The target is a thiopurine S-methyltransferase from Myxococcota, with this sequence: MQPDFWKSRWAEGKIGFHEGRPNESLVAHFEVLREARRVFVPLCGKSEDLAYLASQGLEVVGVELVEDAVKAFFAEHGLDAQVTKKGVLTAYRAAGITIFAGDFFAVTPTDVGEVDAFYDRAALIALPPVLREKYVAHVKALAKRGLLITLEYPQEQLDGPPFAVMKDEVQKHYPGAKELGQNKATGPRLEPLGAVERVYAVG

The binder is a nanobody, numbered sequentially rather than by an antibody scheme, and it starts as: QVQLVESGGGLVQAGGSLRLSCAASGSPISRYVAGWYRQAPGKQRELVAAILLDGELKYADSVKGRFTLSRDNAKNTVYLQMNSLKPEDTAVYYCNVFRSDEYWGQGTQVTVSS

Structure prediction before any mutation:
């Protein structure tokens, strides 16, 4: 059973040990997603957040452009994914996690099914400003509420990606977004800038 | 394309001083956030000091008060003055610049004997 596999791995400390840790803000604010049955994760990469979400009993649907990253995710967790072609997308599924390899904008509500929420980390901030409105509109077409994690730093100091998405821009994309908390961002290009990771409930 | 060449490393007794230099070529170093990172054996690379585009200086807590970062735009060079050196400062020191792209030097060894 898919939930039992991830619950076991979480209880044994096997999620996040080899690839890094699940995002601290996700873990701290998981309550926003607790009542969801099915969560959508755009531009997910091979993030350990997928494993964490599944360990909490959610069905997880991700999208990632780079197919090798999708394959790496399942291989690094010791899972043999079932592979299904679906037009321009390729679906990889195992243990309650489905990841569509392909273009995020090609994903439809039929592909993801009825999702209760989305989890946006490293997705909105990966996009140059000109693409963000189209991206948000597409996310909203797939899920009505979610947990959003952004970065804040002086944009003139780093061209991105990752880009800074400040509080006023979040409110423009998601009117009524509620700030839940913040953390110091890490990494060689973010730490010198005093970058902040910020967490919102949206929708 | 930017190339970075570090110099000034070596062996020094605890309490001593060293001055590291990072000479840049290919572009003015003032167009980038520039800094020094270090990596001790078996450890992750960590920030030591950085100078931002507006001239603001950042230091790791472990080096504040002992290390001073400066930039000489005419020489296209960033310096790290390291005073009151401790054995814990032993590492390979890397120069880094970034903005759109990121560039690293090859590193210079600093060894502080007890």
């Amino acid at each position: 059973m898919q939930p039992d596999f991830w619950k076991s791995r979480w209880a044994e400390g096997k999620i996040g040990f080899h690839e890094g840790r699940p995002n601290e803000s996700l873990v701290a604010h998981f309550e926003v997603l607790r009542e969801a049955r099915r969560v959508f994760v755009p531009l997910c990469g091979k993030s350990e957040d997928l494993a964490y979400l599944a360990s909490q009993g959610l069905e997880v649907v991700g999208v990632e452009l780079v197919e090798d990253a999708v394959k790496a995710f399942f291989a690094e967790h010791g899972l043999d994914a079932q592979v299904t072609k679906k037009g321009v997308l390729t679906a990889y599924r195992a243990a309650g996690i489905t990841i569509f390899a392909g273009d995020f904008f090609a994903v439809t509500p039929t592909d993801v099914g009825e999702v209760d929420a989305f989890y946006d980390r490293a997705a909105l901030i990966a996009l140059p400003p000109v693409l963000r409105e189209k991206y948000v509109a597409h996310v909203k077409a797939l899920a009505k509420r979610g947990l959003l994690i952004t970065l804040e730093y002086p944009q003139e100091q780093l061209d991105g990606p990752p880009f800074a998405v400040m509080k006023d821009e979040v409110q423009k994309h998601y009117p009524g977004a509620k700030e839940l908390g913040q953390n110091k961002a890490t990494g060689p290009r973010l730490e010198p800038l005093g970058a902040v990771e910020r967490v919102y409930a949206v929708g | 394309q930017v190339q970075l060449v570090e110099s000034g490393g070596g062996l020094v007794q605890a309490g001593g001083s060293l001055r590291l230099s990072c000479a840049a070529s290919g572009s003015p170093i003032s167009r980038y956030v520039a800094g020094w990172y270090r990596q001790a054996p078996g450890k992750q690379r960590e920030l030591v000091a950085a100078i931002l585009l507006d001239g603001e200086l950042k230091y790791a807590d472990s080096v504040k008060g002992r290390f001073t970062l400066s930039r000489d735009n005419a020489k296209n060079t960033v310096y790290l003055q390291m005073n009151s050196l401790k054995p814990e400062d032993t590492a390979v020191y890397y120069c880094n610049v970034f903005r759109s792209d990121e560039y690293w030097g090859q590193g210079t060894q600093v060894t502080v004997s007890s």

The site spans two stretches of helix and loop on the target, Glu156 to Gly160 and Gly187 to Gly194. All structures and effects here are computed, not measured, and each outcome reflects how a model rates the predicted interface. Each mutant is built from and compared with the reference, the best design so far.

The binder's Leu53, in CDR2, rests against the target's Gln157 and hydrogen-bonds to it through its own backbone. What does L53H do?

The mutant ranks far worse, and its placement on the target is uncertain. Histidine keeps the same backbone, so the likely trouble is the shape or polarity of its ring.

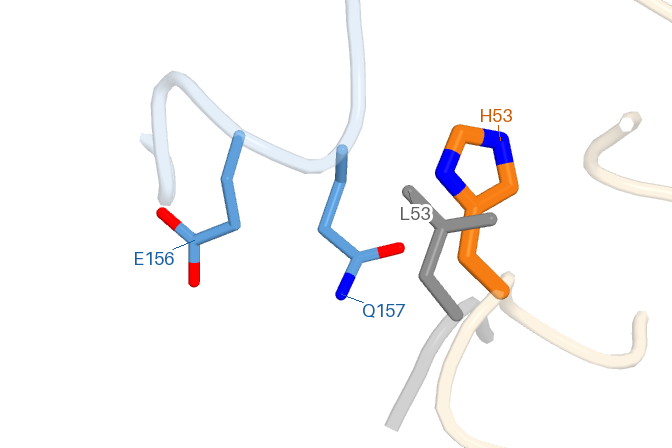
L53H, with the old side chain gray, the new one orange, and the target's Glu156 and Gln157 blue. Only one of the repeated predictions is pictured each time, with dashes for its possible hydrogen bonds; the text follows the consensus of the predictions, so the two can differ.

In the binder's CDR3, Arg99 forms a salt bridge with target Asp159 and hydrogen-bonds to the backbones of Glu156 and Asp159, while binder Glu102 lies against target Arg189. What follows from R99Y with E102M?

The modelled interaction gets much weaker, leaving no reliable pose. Losing the salt bridge may contribute, but the two effects cannot be separated.

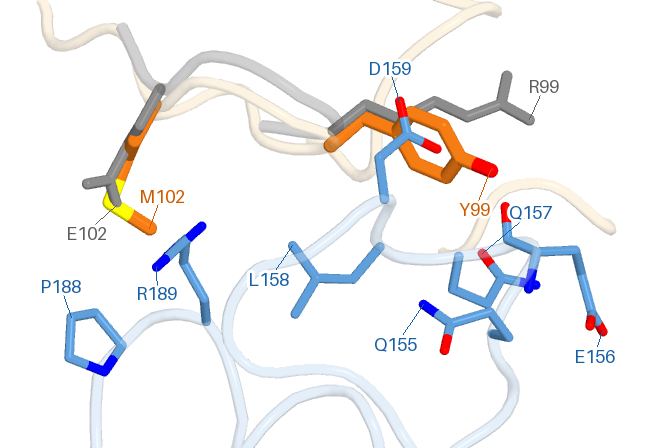
R99Y and E102M, overlaid on the reference pose near target Glu156, Asp159 and Arg189.

The binder's Leu52, in CDR2, also touches target Gln157. How does L52A fare?

It is a far poorer predicted binder, with no dependable placement. Alanine's lone methyl group may be too short to reach the target.

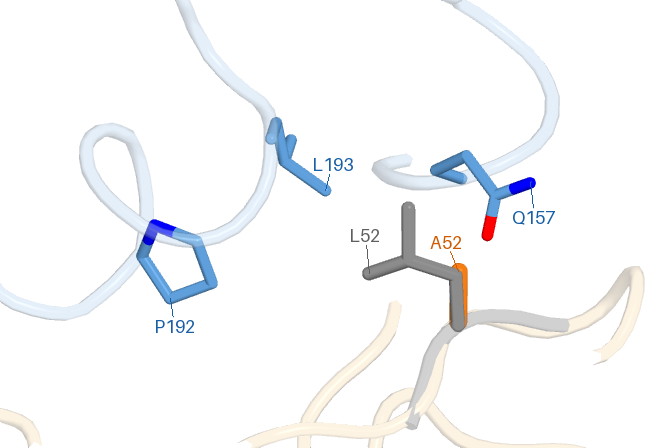
L52A, overlaid on the reference pose beside target Gln157, Pro192 and Leu193.

What if E102R reverses the charge of the binder residue lying against target Arg189?

This mutant ranks far worse and cannot be placed with confidence. Repulsion between the two arginines is a plausible cause.

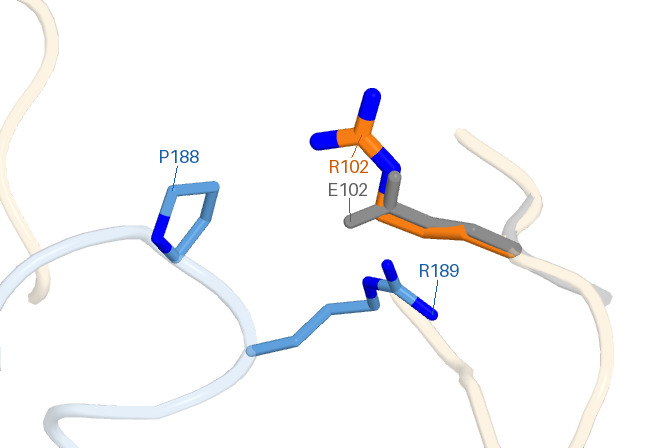
E102R, overlaid on the reference pose beside target Pro188 and Arg189.

The binder's Val33, in CDR1, contacts target Gln157, which Asp54 in CDR2 only grazes. What happens when V33L and D54E lengthen both side chains?

The modelled interaction becomes far weaker, and no clear pose emerges. Crowding is possible, though neither mutation can be singled out.

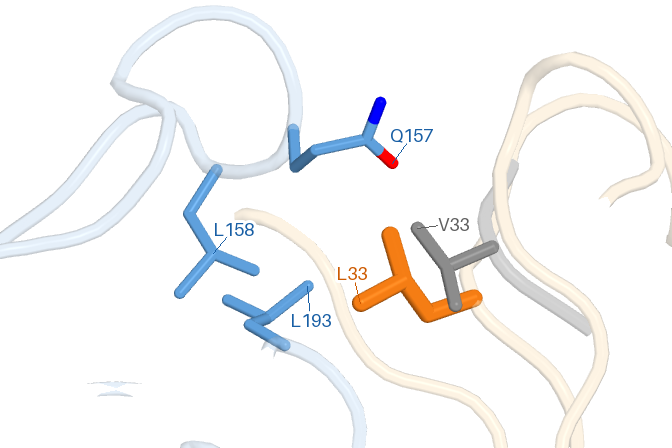
V33L with target Gln157, Leu158 and Leu193.

The binder's Leu53 meets target Gln157, and its Ser100, in CDR3, touches and hydrogen-bonds to target Asp159. How does L53G with S100Y compare?

The result is a much poorer predicted binder whose contacts are unresolved. Glycine removes a packing surface and tyrosine adds bulk at a small polar position; either could be costly.

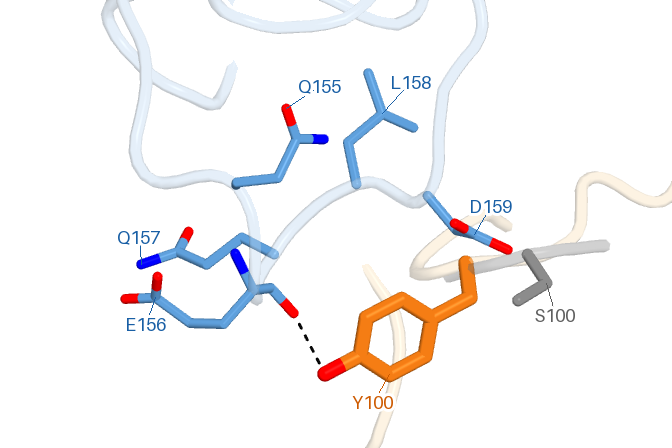
S100Y with the target stretch from Gln155 to Asp159.

The binder's Phe98, in CDR3, nestles among target Leu158, Arg189 and Leu193. What comes of F98L together with L53V, next to target Gln157?

The pair ranks far worse, without a trustworthy pose. Both positions stay hydrophobic, which suggests that size or shape matters at one or both.

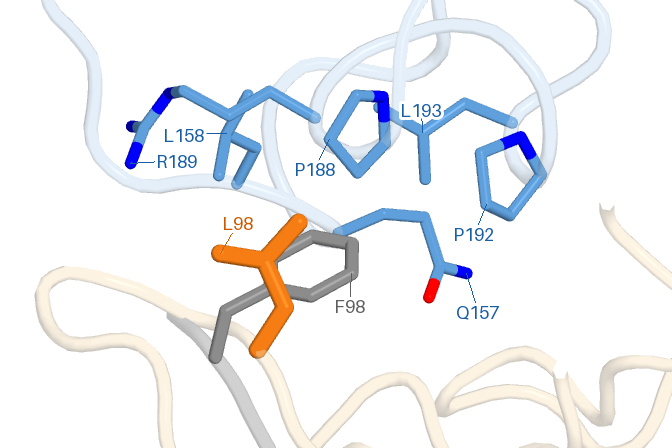
F98L among target Leu158, Arg189 and Leu193.

The binder's Leu52 leans on target Gln157, and its Asp54 hardly reaches that residue. What is the effect of L52R with D54G?

The modelled interaction gets stronger, and this mutant replaces the starting design as the reference. Arg52 lies along target Leu193 and hydrogen-bonds to the backbones of Pro192 and Leu193. Binder Val33 also gains contact with Leu193, while Gly54 makes no lasting contact. Arginine's long reach and hydrogen-bond donors probably suit the carbonyls at this helix end, although removing Asp54 may help too.

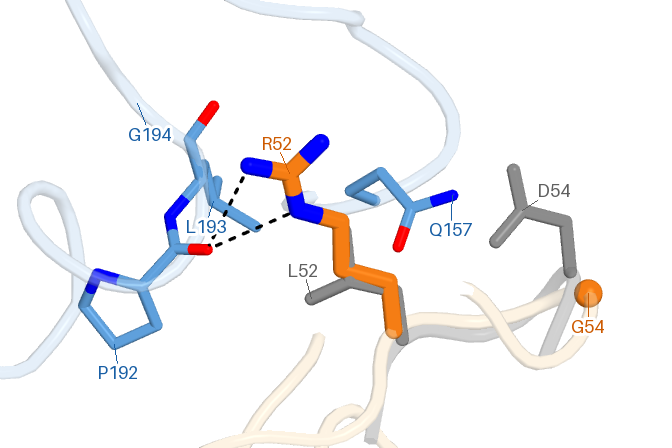
L52R and D54G with target Gln157, Pro192 and Leu193.

The binder's Arg52 now bonds to the target backbone, while its Asn96, in CDR3, just brushes target Pro188. What do R52P and N96G do together?

They make a far poorer predicted binder. Pro52 still touches target Leu193 but cannot donate hydrogen bonds, and Gly96 has no stable contact. Binder Phe98 trades target Leu158 and Pro192 for Pro188, and binder Val33 leaves target Gln157. The lost bonds and shifted packing may both matter, with each mutation's share unknown.

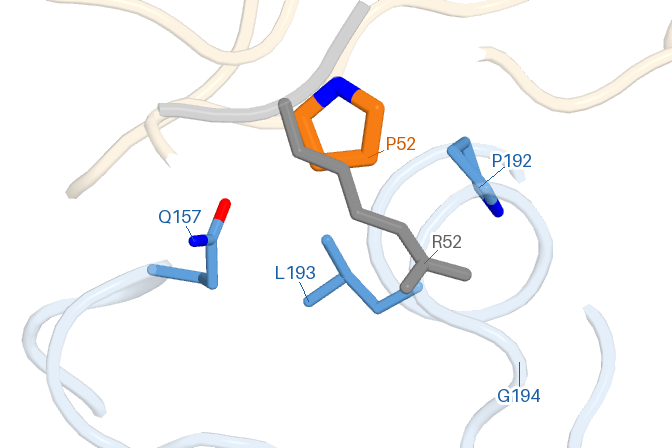
R52P beside target Pro192 and Leu193.

Suppose R52Y and L53A replace the binder's arginine at target Pro192 and Leu193 and its leucine at target Gln157. Where does that mutant rank?

It ranks far worse, and its position on the target is unsettled. Tyrosine may fail to reproduce arginine's bonds, or alanine may offer too little surface.

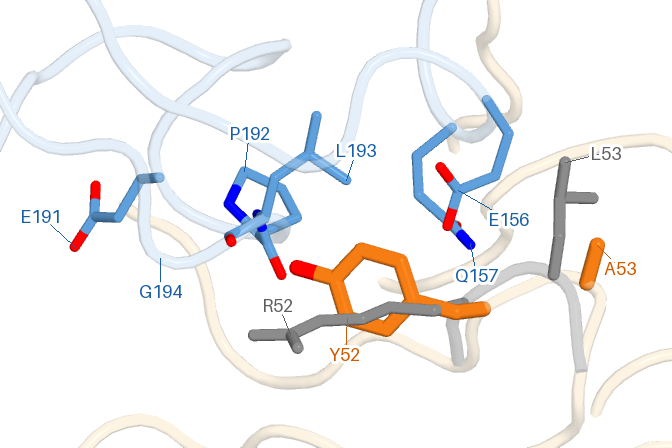
R52Y and L53A, overlaid on the reference pose near target Gln157, Pro192 and Leu193.

The binder's Asn96 makes only glancing contact with target Pro188. What does N96Y change?

The mutant is a better predicted binder and becomes the reference. Tyr96 presses against Pro188 and hydrogen-bonds to its backbone. The larger side chain probably fills space that asparagine leaves open, and aromatic rings often pair well with proline.

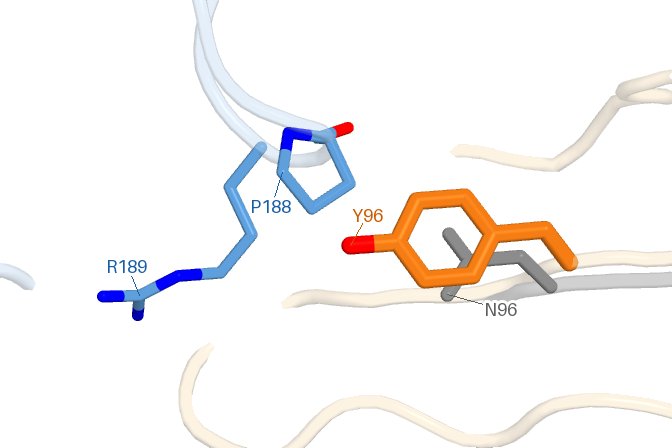
N96Y with target Pro188 and Arg189.

The binder's Tyr96 hydrogen-bonds to target Pro188. What happens when Y96F removes its hydroxyl?

The modelled interaction strengthens again, making this the reference. Phe96 contacts target Pro192, and binder Glu102 gains contact with target Pro188. Hydrogen bonds from binder Arg99 to target Glu156 and from binder Ser100 to target Asp159 disappear. The ring thus seems more useful than the hydroxyl, perhaps settling better without a polar tip to satisfy.

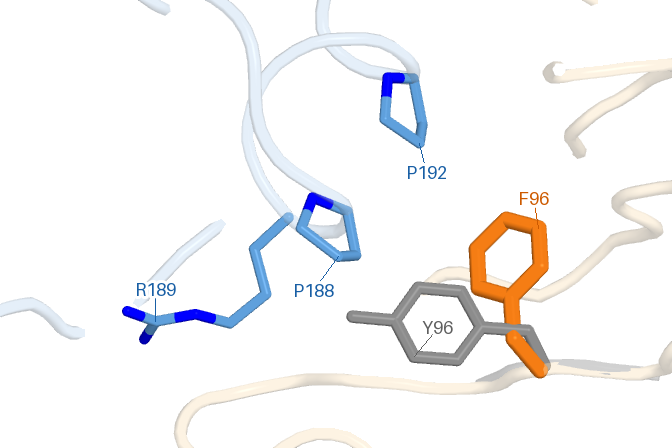
Y96F with target Pro188, Arg189 and Pro192.

In this reference, binder Arg52 hydrogen-bonds to the backbone of target Pro192 and touches Leu193. How does R52D fare?

It ranks worse. Asp52 contacts target Gln157 instead. CDR3 gains some contacts, but binder Phe98 loses target Leu158 and Leu193, and binder Leu47 loses target Glu191. Aspartate is short and cannot donate to a backbone carbonyl, which likely explains part of the decline.

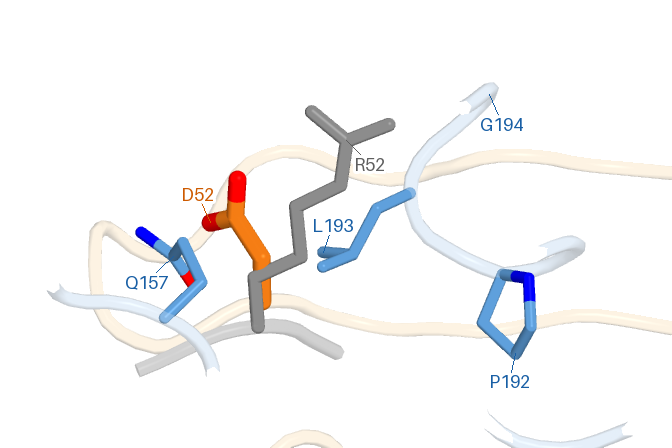
R52D with target Gln157, Pro192 and Leu193.

The binder's Phe98 now sits among target Leu158, Arg189, Pro192 and Leu193. What does F98R do there?

Predicted binding is much weaker, and no convincing pose remains. A positive charge probably fits badly between hydrophobic side chains and another arginine.

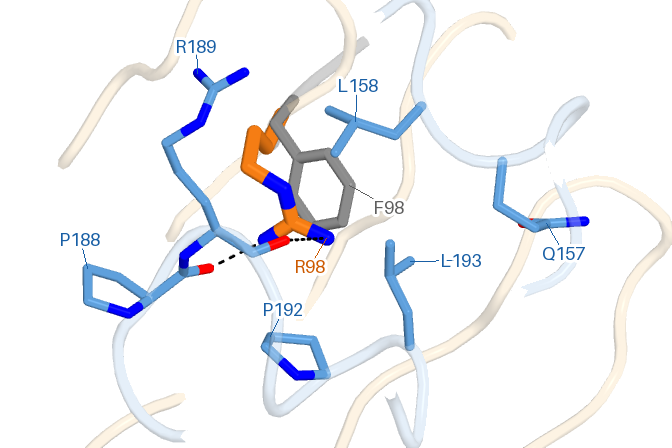
F98R among target Leu158, Arg189, Pro192 and Leu193.

What about F98L alone, which puts a smaller hydrophobic side chain among those same target residues?

This too ranks far worse. Leu98 keeps target Leu158 and Arg189 but misses Pro192 and Leu193. Binder Tyr37 loses its hydrogen bond to target Pro188, and binder Glu102 its packing against Pro188 and Arg189, though binder Ser100 regains its bond to target Asp159. Spanning both stretches of the site appears to take phenylalanine's broad ring.

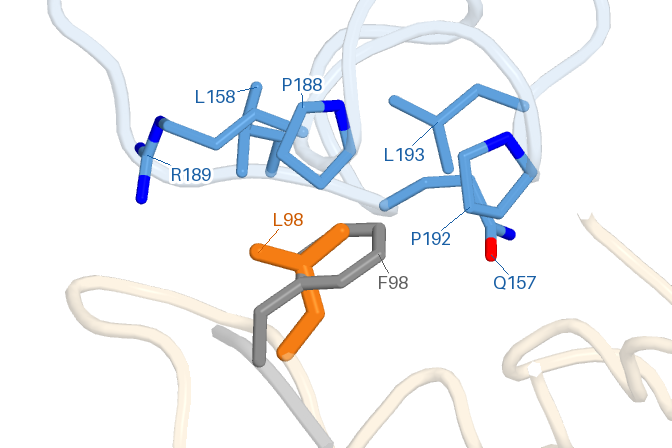
F98L with target Leu158, Arg189, Pro192 and Leu193.

The binder's Lys58, in CDR2, rests on target Pro192. What is the result of K58Y?

The ranking is about the same, so the reference stays. Tyr58 only skims Pro192, suggesting that this contact contributes little.

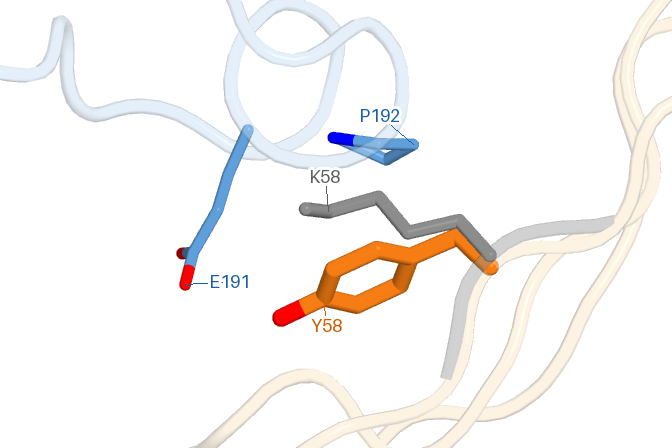
K58Y beside target Glu191 and Pro192.

The binder's Leu53 still meets target Gln157 through packing and a backbone hydrogen bond. How does L53I compare?

The modelled interaction is essentially unchanged, and the reference keeps leucine. Ile53 preserves both contacts, probably because, unlike histidine, it matches leucine in size and hydrophobic character.

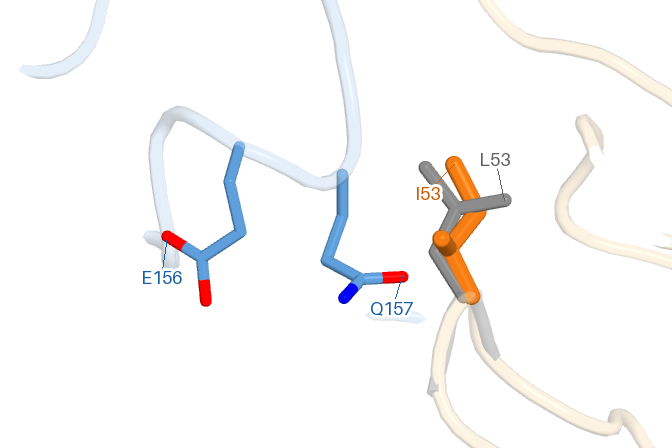
L53I beside target Glu156 and Gln157.

The best design carries L52R, D54G and N96F, ranks far better than the start, and has a confidently predicted interface. Its sequence is: QVQLVESGGGLVQAGGSLRLSCAASGSPISRYVAGWYRQAPGKQRELVAAIRLGGELKYADSVKGRFTLSRDNAKNTVYLQMNSLKPEDTAVYYCFVFRSDEYWGQGTQVTVSS

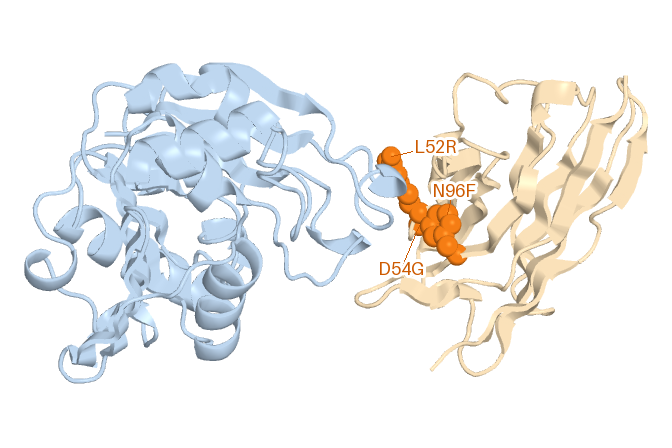
The final complex, with the target pale blue, the binder pale orange, and the side chains that differ from the start as orange spheres.

Against this target, the predictions favor an aromatic core in the binder: Phe98 bridging target Leu158 and the stretch from Arg189 to Leu193, and a ring at position 96, preferably phenylalanine, by the target's prolines. In CDR2, they favor Arg52 reaching the backbone of target Pro192, and leucine or isoleucine at 53 against target Gln157. Gly54 is carried along without a separate test, and position 58 accepts lysine or tyrosine.

Around that core, the favored design pairs opposite charges, binder Arg99 with target Asp159 and binder Glu102 with target Arg189. The framework's Tyr37 and Trp104 cover target Pro188, and its Leu47 meets target Glu191 and Pro192, though no mutant tests them. The predictions disfavor leucine or arginine at binder position 98, arginine at 102, histidine at 53, and alanine or aspartate at 52.